The target was the pyridoxal phosphate homeostasis protein from Bacteroidota: MAIKDKLAELKASLPAGVRLVAVSKTYPAEVVREAYDAGQRLFGENRPQEMDAKRQQLPADIEWHMIGHLQTNKVKLIAPYVSMIHSVDSAKLLGVINEQALKNNRVIDVLFEVHVAREESKHGWNEGELIAYLRGGEYRQMQGVRFRGLMGVATFTDDGSVVRDEFMRLNGLFSRLRHDFFGRDFDTLSMGMSGDYLQAIACGGNMVRIGSLIFGARNYV

The starting binder was a 119-residue nanobody: QVQLQESGGGLVQAGGSLRLSCAASGSVGRIDIFGWYRQAPGKLRELVAAIDIFGLTDYADSVKGRFTISRDNAKNTVYLQMNSLKAEDTAVYYCNAEYEGLYDDRDYWGQGTQVTVSS

The site was mostly target loops, flanked by helices. With each chain numbered sequentially, the nanobody's CDR3 placed Leu102 against target Ile67, Met151 and Val153, Tyr103 beside target Glu113 and His123, and acidic side chains around target Lys25 and Arg218. CDR1 lay along target Phe156 and Ser194, while CDR2 met the target's N-terminal helix and Leu213. All the structures and changes in binding described here were computed from predicted interfaces rather than measured. Each mutant was built on the best design so far, the incumbent.

The first mutant, Asn96Thr with Glu98Gln in CDR3, was favored by the calculation and became the incumbent. Gln98 gave up the salt bridge to target Arg218 but kept the packing and the hydrogen bond to its backbone, neither of which requires a charge. Thr96 lost a marginal contact with target Asn219, and binder Asp107 gained packing against target Tyr220. Either swap could have supplied the benefit.

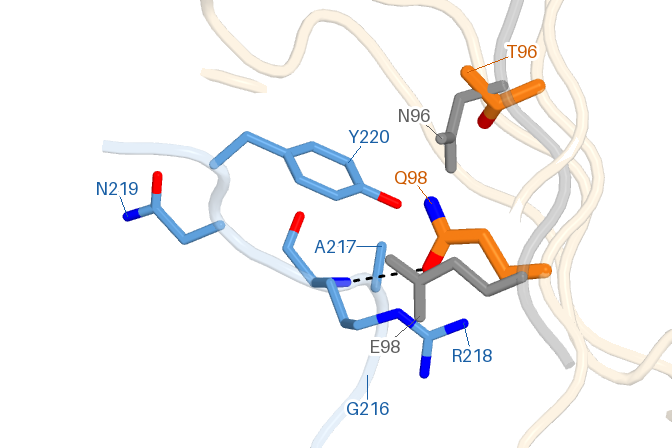
Glu98Gln and Asn96Thr, with old side chains in gray, new ones in orange, and target residues Gly216 through Tyr220 in blue. Here and below, any dashes link polar atoms that lie close in one sampled model; the text counts only contacts that most of the models share.

Ile33Pro, in CDR1, was computed to be unfavorable. Isoleucine had rested against target Ser212, Gly216 and Ala217, whereas proline reached only Ala217. The neighboring binder Asp32 also lost its contacts with target Ser194 and Gly195 and bonded to Ser212 instead, suggesting that the ring both covered less surface and shifted the loop.

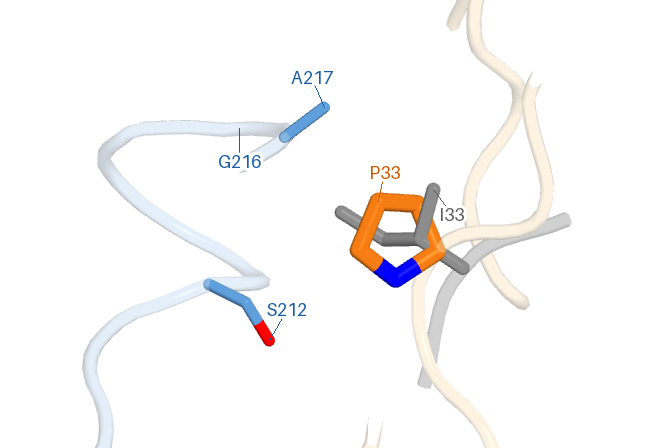
Ile33Pro beside target Ser212, Gly216 and Ala217.

Val28Asn in CDR1 and Gly101Pro in CDR3 were together strongly disfavored by the calculation, and the complex could not be modelled reliably. Val28 had only grazed target Asp158, while the Gly101 backbone had hydrogen-bonded to target Lys25. Proline lacks an amide hydrogen and cannot adopt many of glycine's conformations, making it the likelier cause, though it was not tested alone.

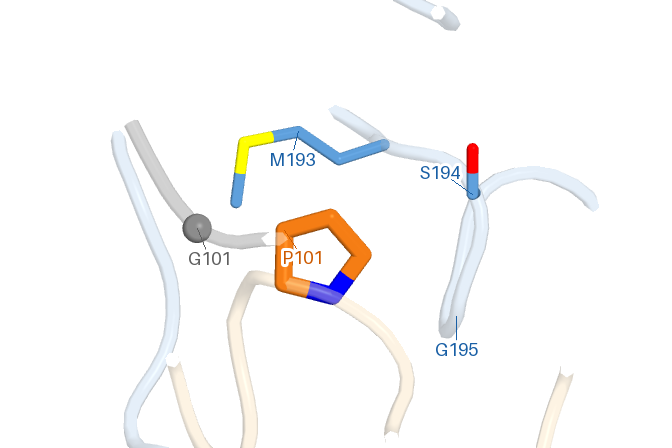
Gly101Pro, laid onto the earlier design's pose, with target Met193, Ser194 and Gly195.

The single CDR3 swap Leu102Trp was computed to be strongly unfavorable. Leucine had nestled among target Ile67, Met151 and Val153, with its backbone bonded to target Asn46. No trustworthy pose emerged for the mutant, but a reasonable inference is that the indole was too bulky for this hydrophobic pocket.

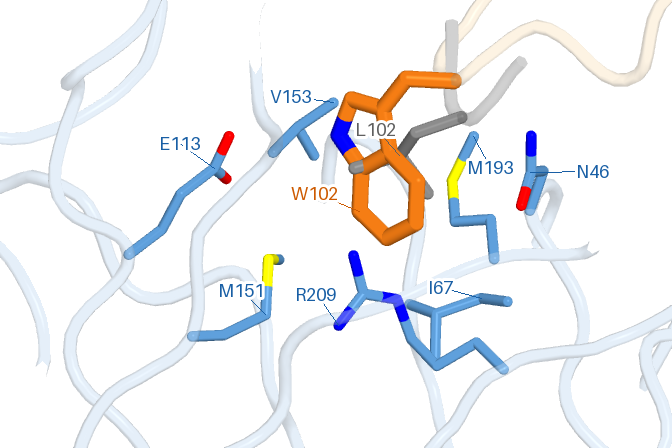
Leu102Trp among target Asn46, Ile67, Met151, Val153 and Met193.

Leu102Arg with Tyr108Asn, both in CDR3, was disfavored by the calculation. Arginine found a salt bridge to target Glu113 and still touched Val153, but let go of Ile67, Met151 and Asn46. Asn108 lost tyrosine's faint contact with target Phe156. The new ion pair may not have repaid the cost of putting a charge in greasy surroundings, although the second swap could have contributed.

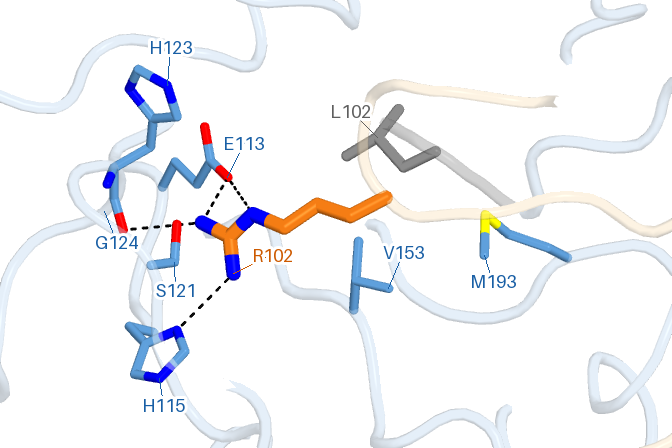
Leu102Arg with target Glu113, His123, Val153 and Met193.

Pairing Arg30His in CDR1 with Asp107Tyr in CDR3 was computed to be unfavorable. Arg30 had contacted target Thr155 through Thr157 and formed a salt bridge with Asp196; histidine touched only target Gly195. Tyr107 leaned on target Val221, replacing aspartate's salt bridge to Arg218 and hydrogen bond to Tyr220. Both swaps traded polar bonds for simple packing, and their effects could not be separated.

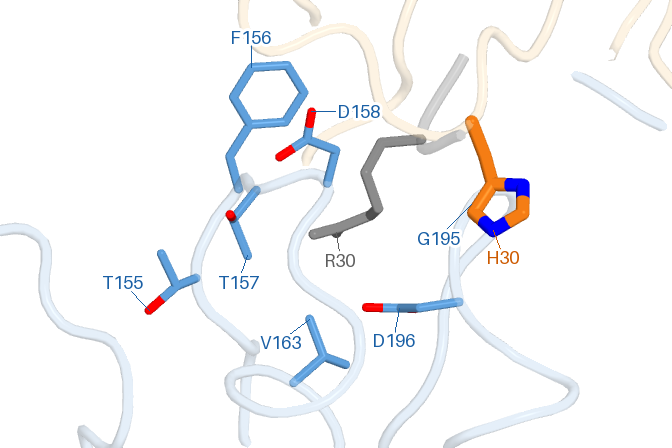
Arg30His near target Thr155, Phe156, Thr157, Gly195 and Asp196.

The CDR3 double mutant Tyr99Asp and Tyr103Leu was strongly disfavored by the calculation and yielded no dependable pose. Tyr99 had lain against target Phe156. Tyr103 had fitted among target Gly68, His69, Glu113 and His123, hydrogen-bonding to the glutamate. Leucine offers neither a flat ring nor a hydroxyl, and aspartate is a poor partner for a phenyl ring, so either swap might have done the damage.

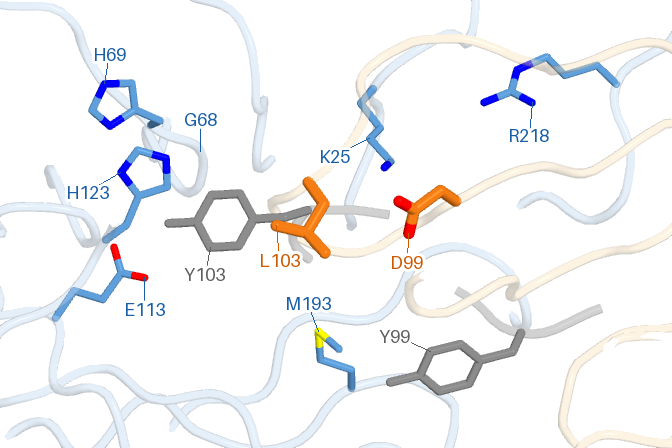
Tyr103Leu and Tyr99Asp with target Gly68, His69, Glu113, His123 and Arg218.

Leu102Tyr with Tyr108Leu, again in CDR3, was computed to be strongly unfavorable. Tyr102 kept the backbone bond to target Asn46, packed against Met151, Val153 and Met193, and added hydrogen bonds to Glu113 and the Ile67 backbone. Leu108 made no lasting contact, and some CDR1 contacts with target Phe156 and Asp158 slipped. These contacts do not explain so large a penalty, though the ring may have crowded the pocket.

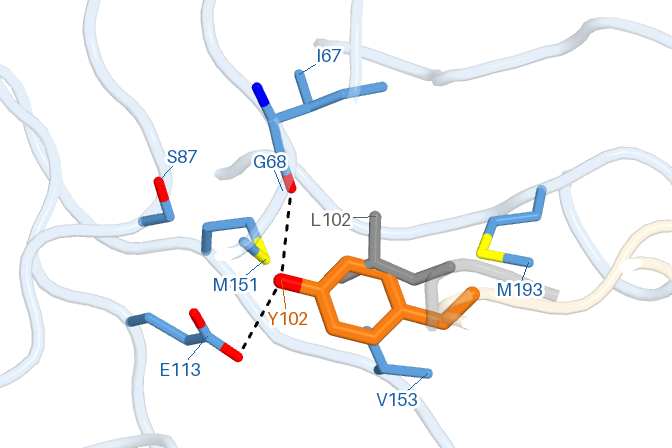
Leu102Tyr among target Ile67, Glu113, Met151, Val153 and Met193.

Asp32Pro, in CDR1, was favored by the calculation and carried forward. Proline stayed against target Ser194 while losing aspartate's hydrogen bond to the Gly195 backbone. Binder Glu100 and Asp107 gained packing on target Ser194 and Arg218, respectively. Proline may have stiffened the loop or removed an awkwardly buried charge. CDR1 contacts with target Phe156 and Asp158 slipped here too, so that loss alone probably did not explain the preceding result.

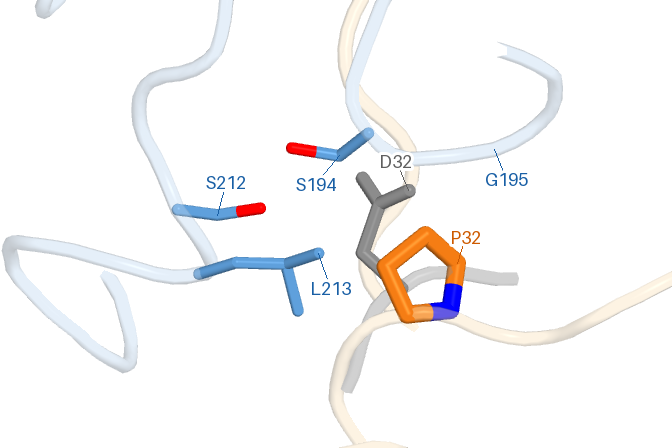
Asp32Pro beside target Ser194, Gly195, Ser212 and Leu213.

Phe54Tyr in CDR2, combined with Leu102Val in CDR3, was strongly disfavored by the calculation. The ring at 54 moved from target Glu9 and Ser13 to Leu213 and Tyr197, hydrogen-bonding to the latter. Val102 touched target Val153 and Met193 but no longer reached Ile67 or Met151. An underfilled pocket is a plausible reading, with the caveat that neither swap was isolated.

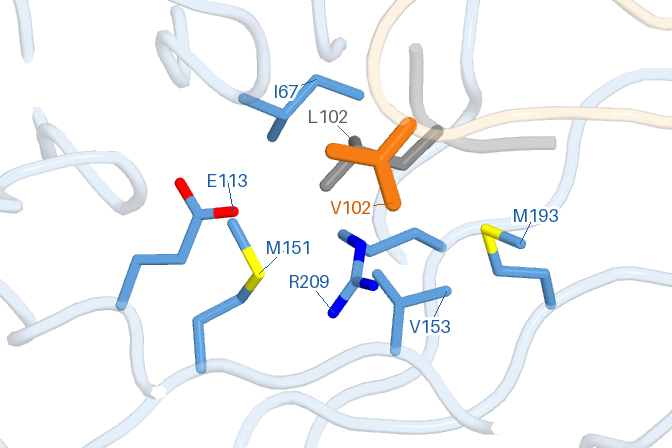
Leu102Val with target Ile67, Met151, Val153 and Met193.

The adjacent CDR3 swaps Leu102Tyr and Tyr103His were computed to be unfavorable. This time Tyr102 retained only target Val153, without the backbone bond to Asn46. His103 retained only target His123, giving up Gly68, His69 and the hydrogen bond to Glu113. The tip of the loop appeared less well seated at both positions.

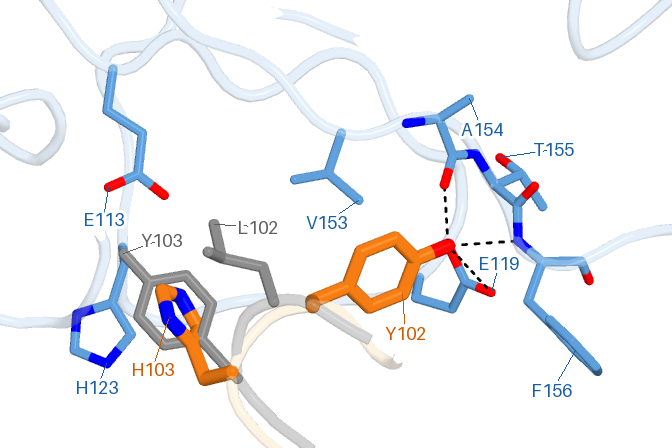
Leu102Tyr and Tyr103His near target Glu113, His123, Val153 and Phe156.

Gly29Phe, in CDR1, was computed to be roughly neutral, and the incumbent stayed. Glycine had brushed target Asp158, and phenylalanine packed against it more fully. A hydrophobic ring has little to gain from a carboxylate, which may be why the extra contact brought no advantage.

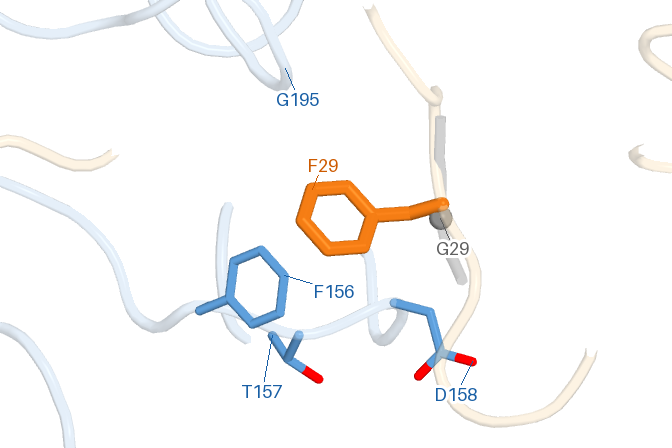
Gly29Phe beside target Phe156, Thr157 and Asp158.

Tyr99Trp with Asp107Glu, both in CDR3, was neither favored nor disfavored by the calculation and was not kept. Tryptophan preserved the packing on target Phe156 and the backbone bond to Arg218. Glutamate preserved the salt bridge to target Arg218 and the hydrogen bond to Tyr220. Each replacement seemed to do its predecessor's job with similar chemistry.

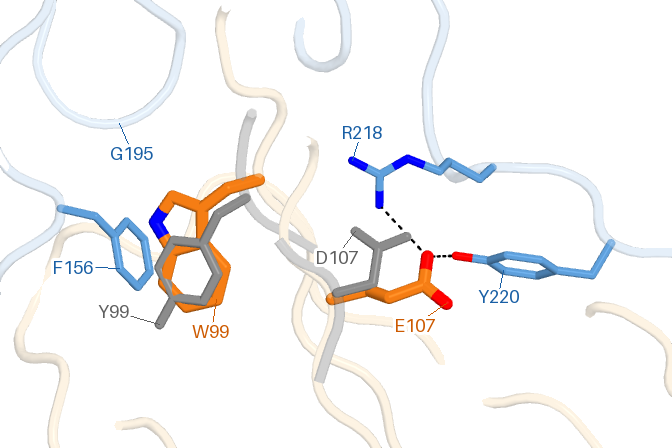
Asp107Glu and Tyr99Trp with target Phe156, Arg218 and Tyr220.

Phe34Thr in CDR1 and Phe54Leu in CDR2 were together computed to be favorable, and both passed into the incumbent. Position 34 had no stable target contact before or after. Leu54 settled against target Leu10 instead of the polar Glu9 and Ser13, a more natural match for a hydrophobic side chain. Binder Ser27 and Arg30 also regained target Phe156, so an indirect effect of Thr34 on CDR1 remained a possible explanation too.

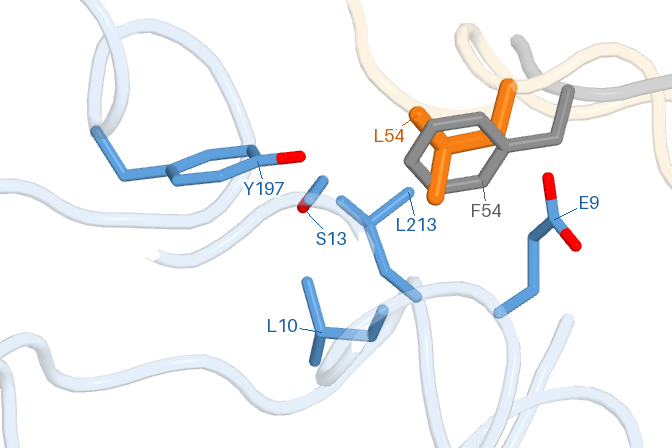
Phe54Leu among target Glu9, Leu10, Ser13, Tyr197 and Leu213.

The CDR1 pair Gly26Leu and Pro32Leu was disfavored by the calculation. Leu26 pressed on target Asp158, which glycine had scarcely reached, and Leu32 added target Ser212 and Leu213 to the existing Ser194 contact. However, binder Ser27 and Arg30 left target Phe156, and Arg30 lost its bond to target Gln199. The result would fit a role for proline's rigidity, although Leu26 could also have been responsible.

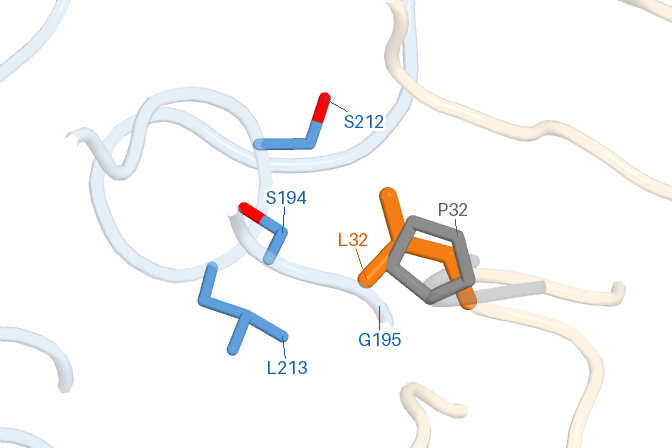
Pro32Leu beside target Ser194, Gly195, Ser212 and Leu213.

Asp52Gln in CDR2 with Tyr99Ser in CDR3 was computed to be unfavorable. Gln52 still met target Leu213, and Ser99 still touched target Phe156 and bonded through its backbone to Arg218, so the contacts gave no clear reason. Serine may simply have covered less of Phe156 than tyrosine or tryptophan did.

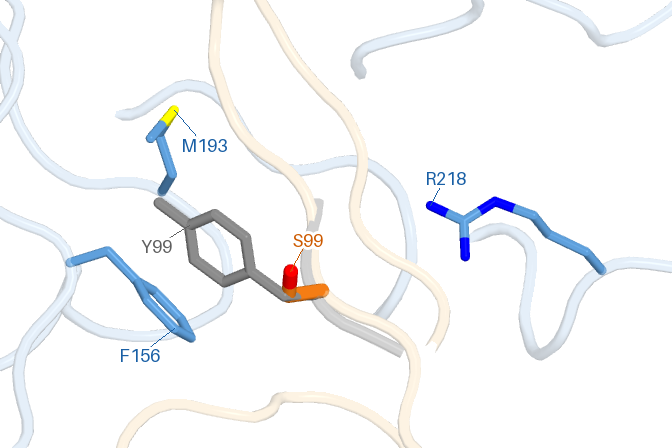
Tyr99Ser with target Phe156, Met193 and Arg218.

Ile31Phe, in CDR1, came out about even in the calculation and was not retained. Both side chains lay against target Phe156. Binder Tyr108 gained contact with that ring as binder Ser27 lost it, suggesting that the packing was rearranged without being improved.

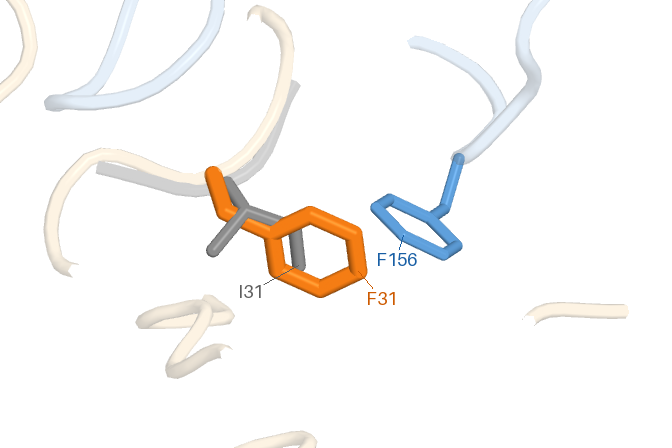
Ile31Phe beside target Phe156.

Arg30Gly, also in CDR1, was computed to be essentially neutral, leaving the incumbent in place. Arginine had packed on target Phe156 and hydrogen-bonded to Gln199 and the Thr157 backbone, whereas glycine merely skimmed target Gly195. Those interactions may have only just paid for ordering and desolvating a long charged side chain, or new contacts from binder Glu100 and Tyr108 may have compensated.

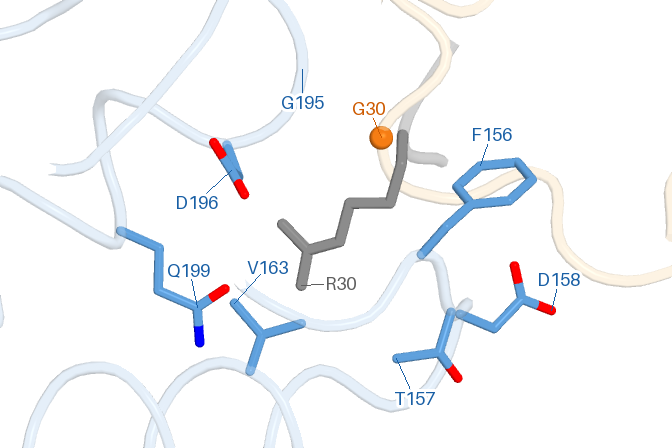
Arg30Gly near target Phe156, Thr157, Gly195 and Gln199.

The best design overall carried Asp32Pro, Phe34Thr, Phe54Leu, Asn96Thr and Glu98Gln. It was strongly favored over the start by the calculation, and its interface was predicted with confidence.

Its sequence was: QVQLQESGGGLVQAGGSLRLSCAASGSVGRIPITGWYRQAPGKLRELVAAIDILGLTDYADSVKGRFTISRDNAKNTVYLQMNSLKAEDTAVYYCTAQYEGLYDDRDYWGQGTQVTVSS

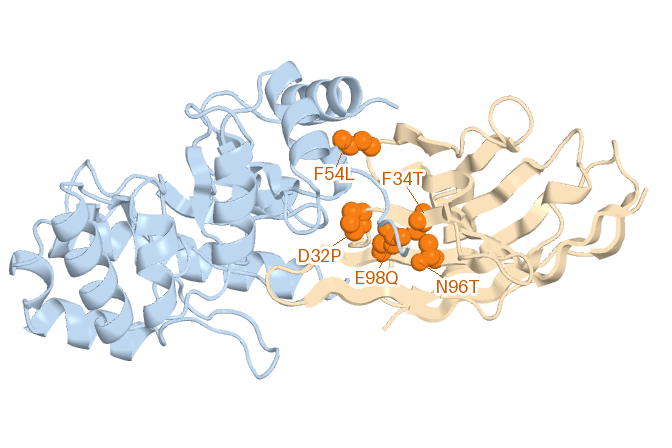
The whole final complex, with the target in pale blue, the binder in pale orange, and the side chains that differ from the start as orange spheres.

The predictions favored, above all, a binder that kept its CDR3 tip: a flexible Gly101 by target Lys25, a medium-sized hydrophobic Leu102 among target Ile67, Met151, Val153 and Met193, and Tyr103 offering a ring and a hydroxyl near target Glu113. Every mutant that altered this stretch was disfavored, though only Leu102Trp was tested alone. Nearby, the favored designs had an aromatic residue at binder position 99 for target Phe156 and acids at 105 and 107 for target Arg218, while a neutral amide sufficed at 98.

Outside CDR3, the predictions preferred proline at binder position 32 but isoleucine over proline at 33, and leucine at 54 facing target Leu10, at least in company with Thr34. Binder positions 29, 30 and 31 each tolerated a substantial swap without predicted gain. The changes to avoid, by these calculations, were a bulkier, shorter or charged side chain at 102, proline at 33 and probably at 101, and the likely costly loss of the ring at 99 or the tyrosine at 103.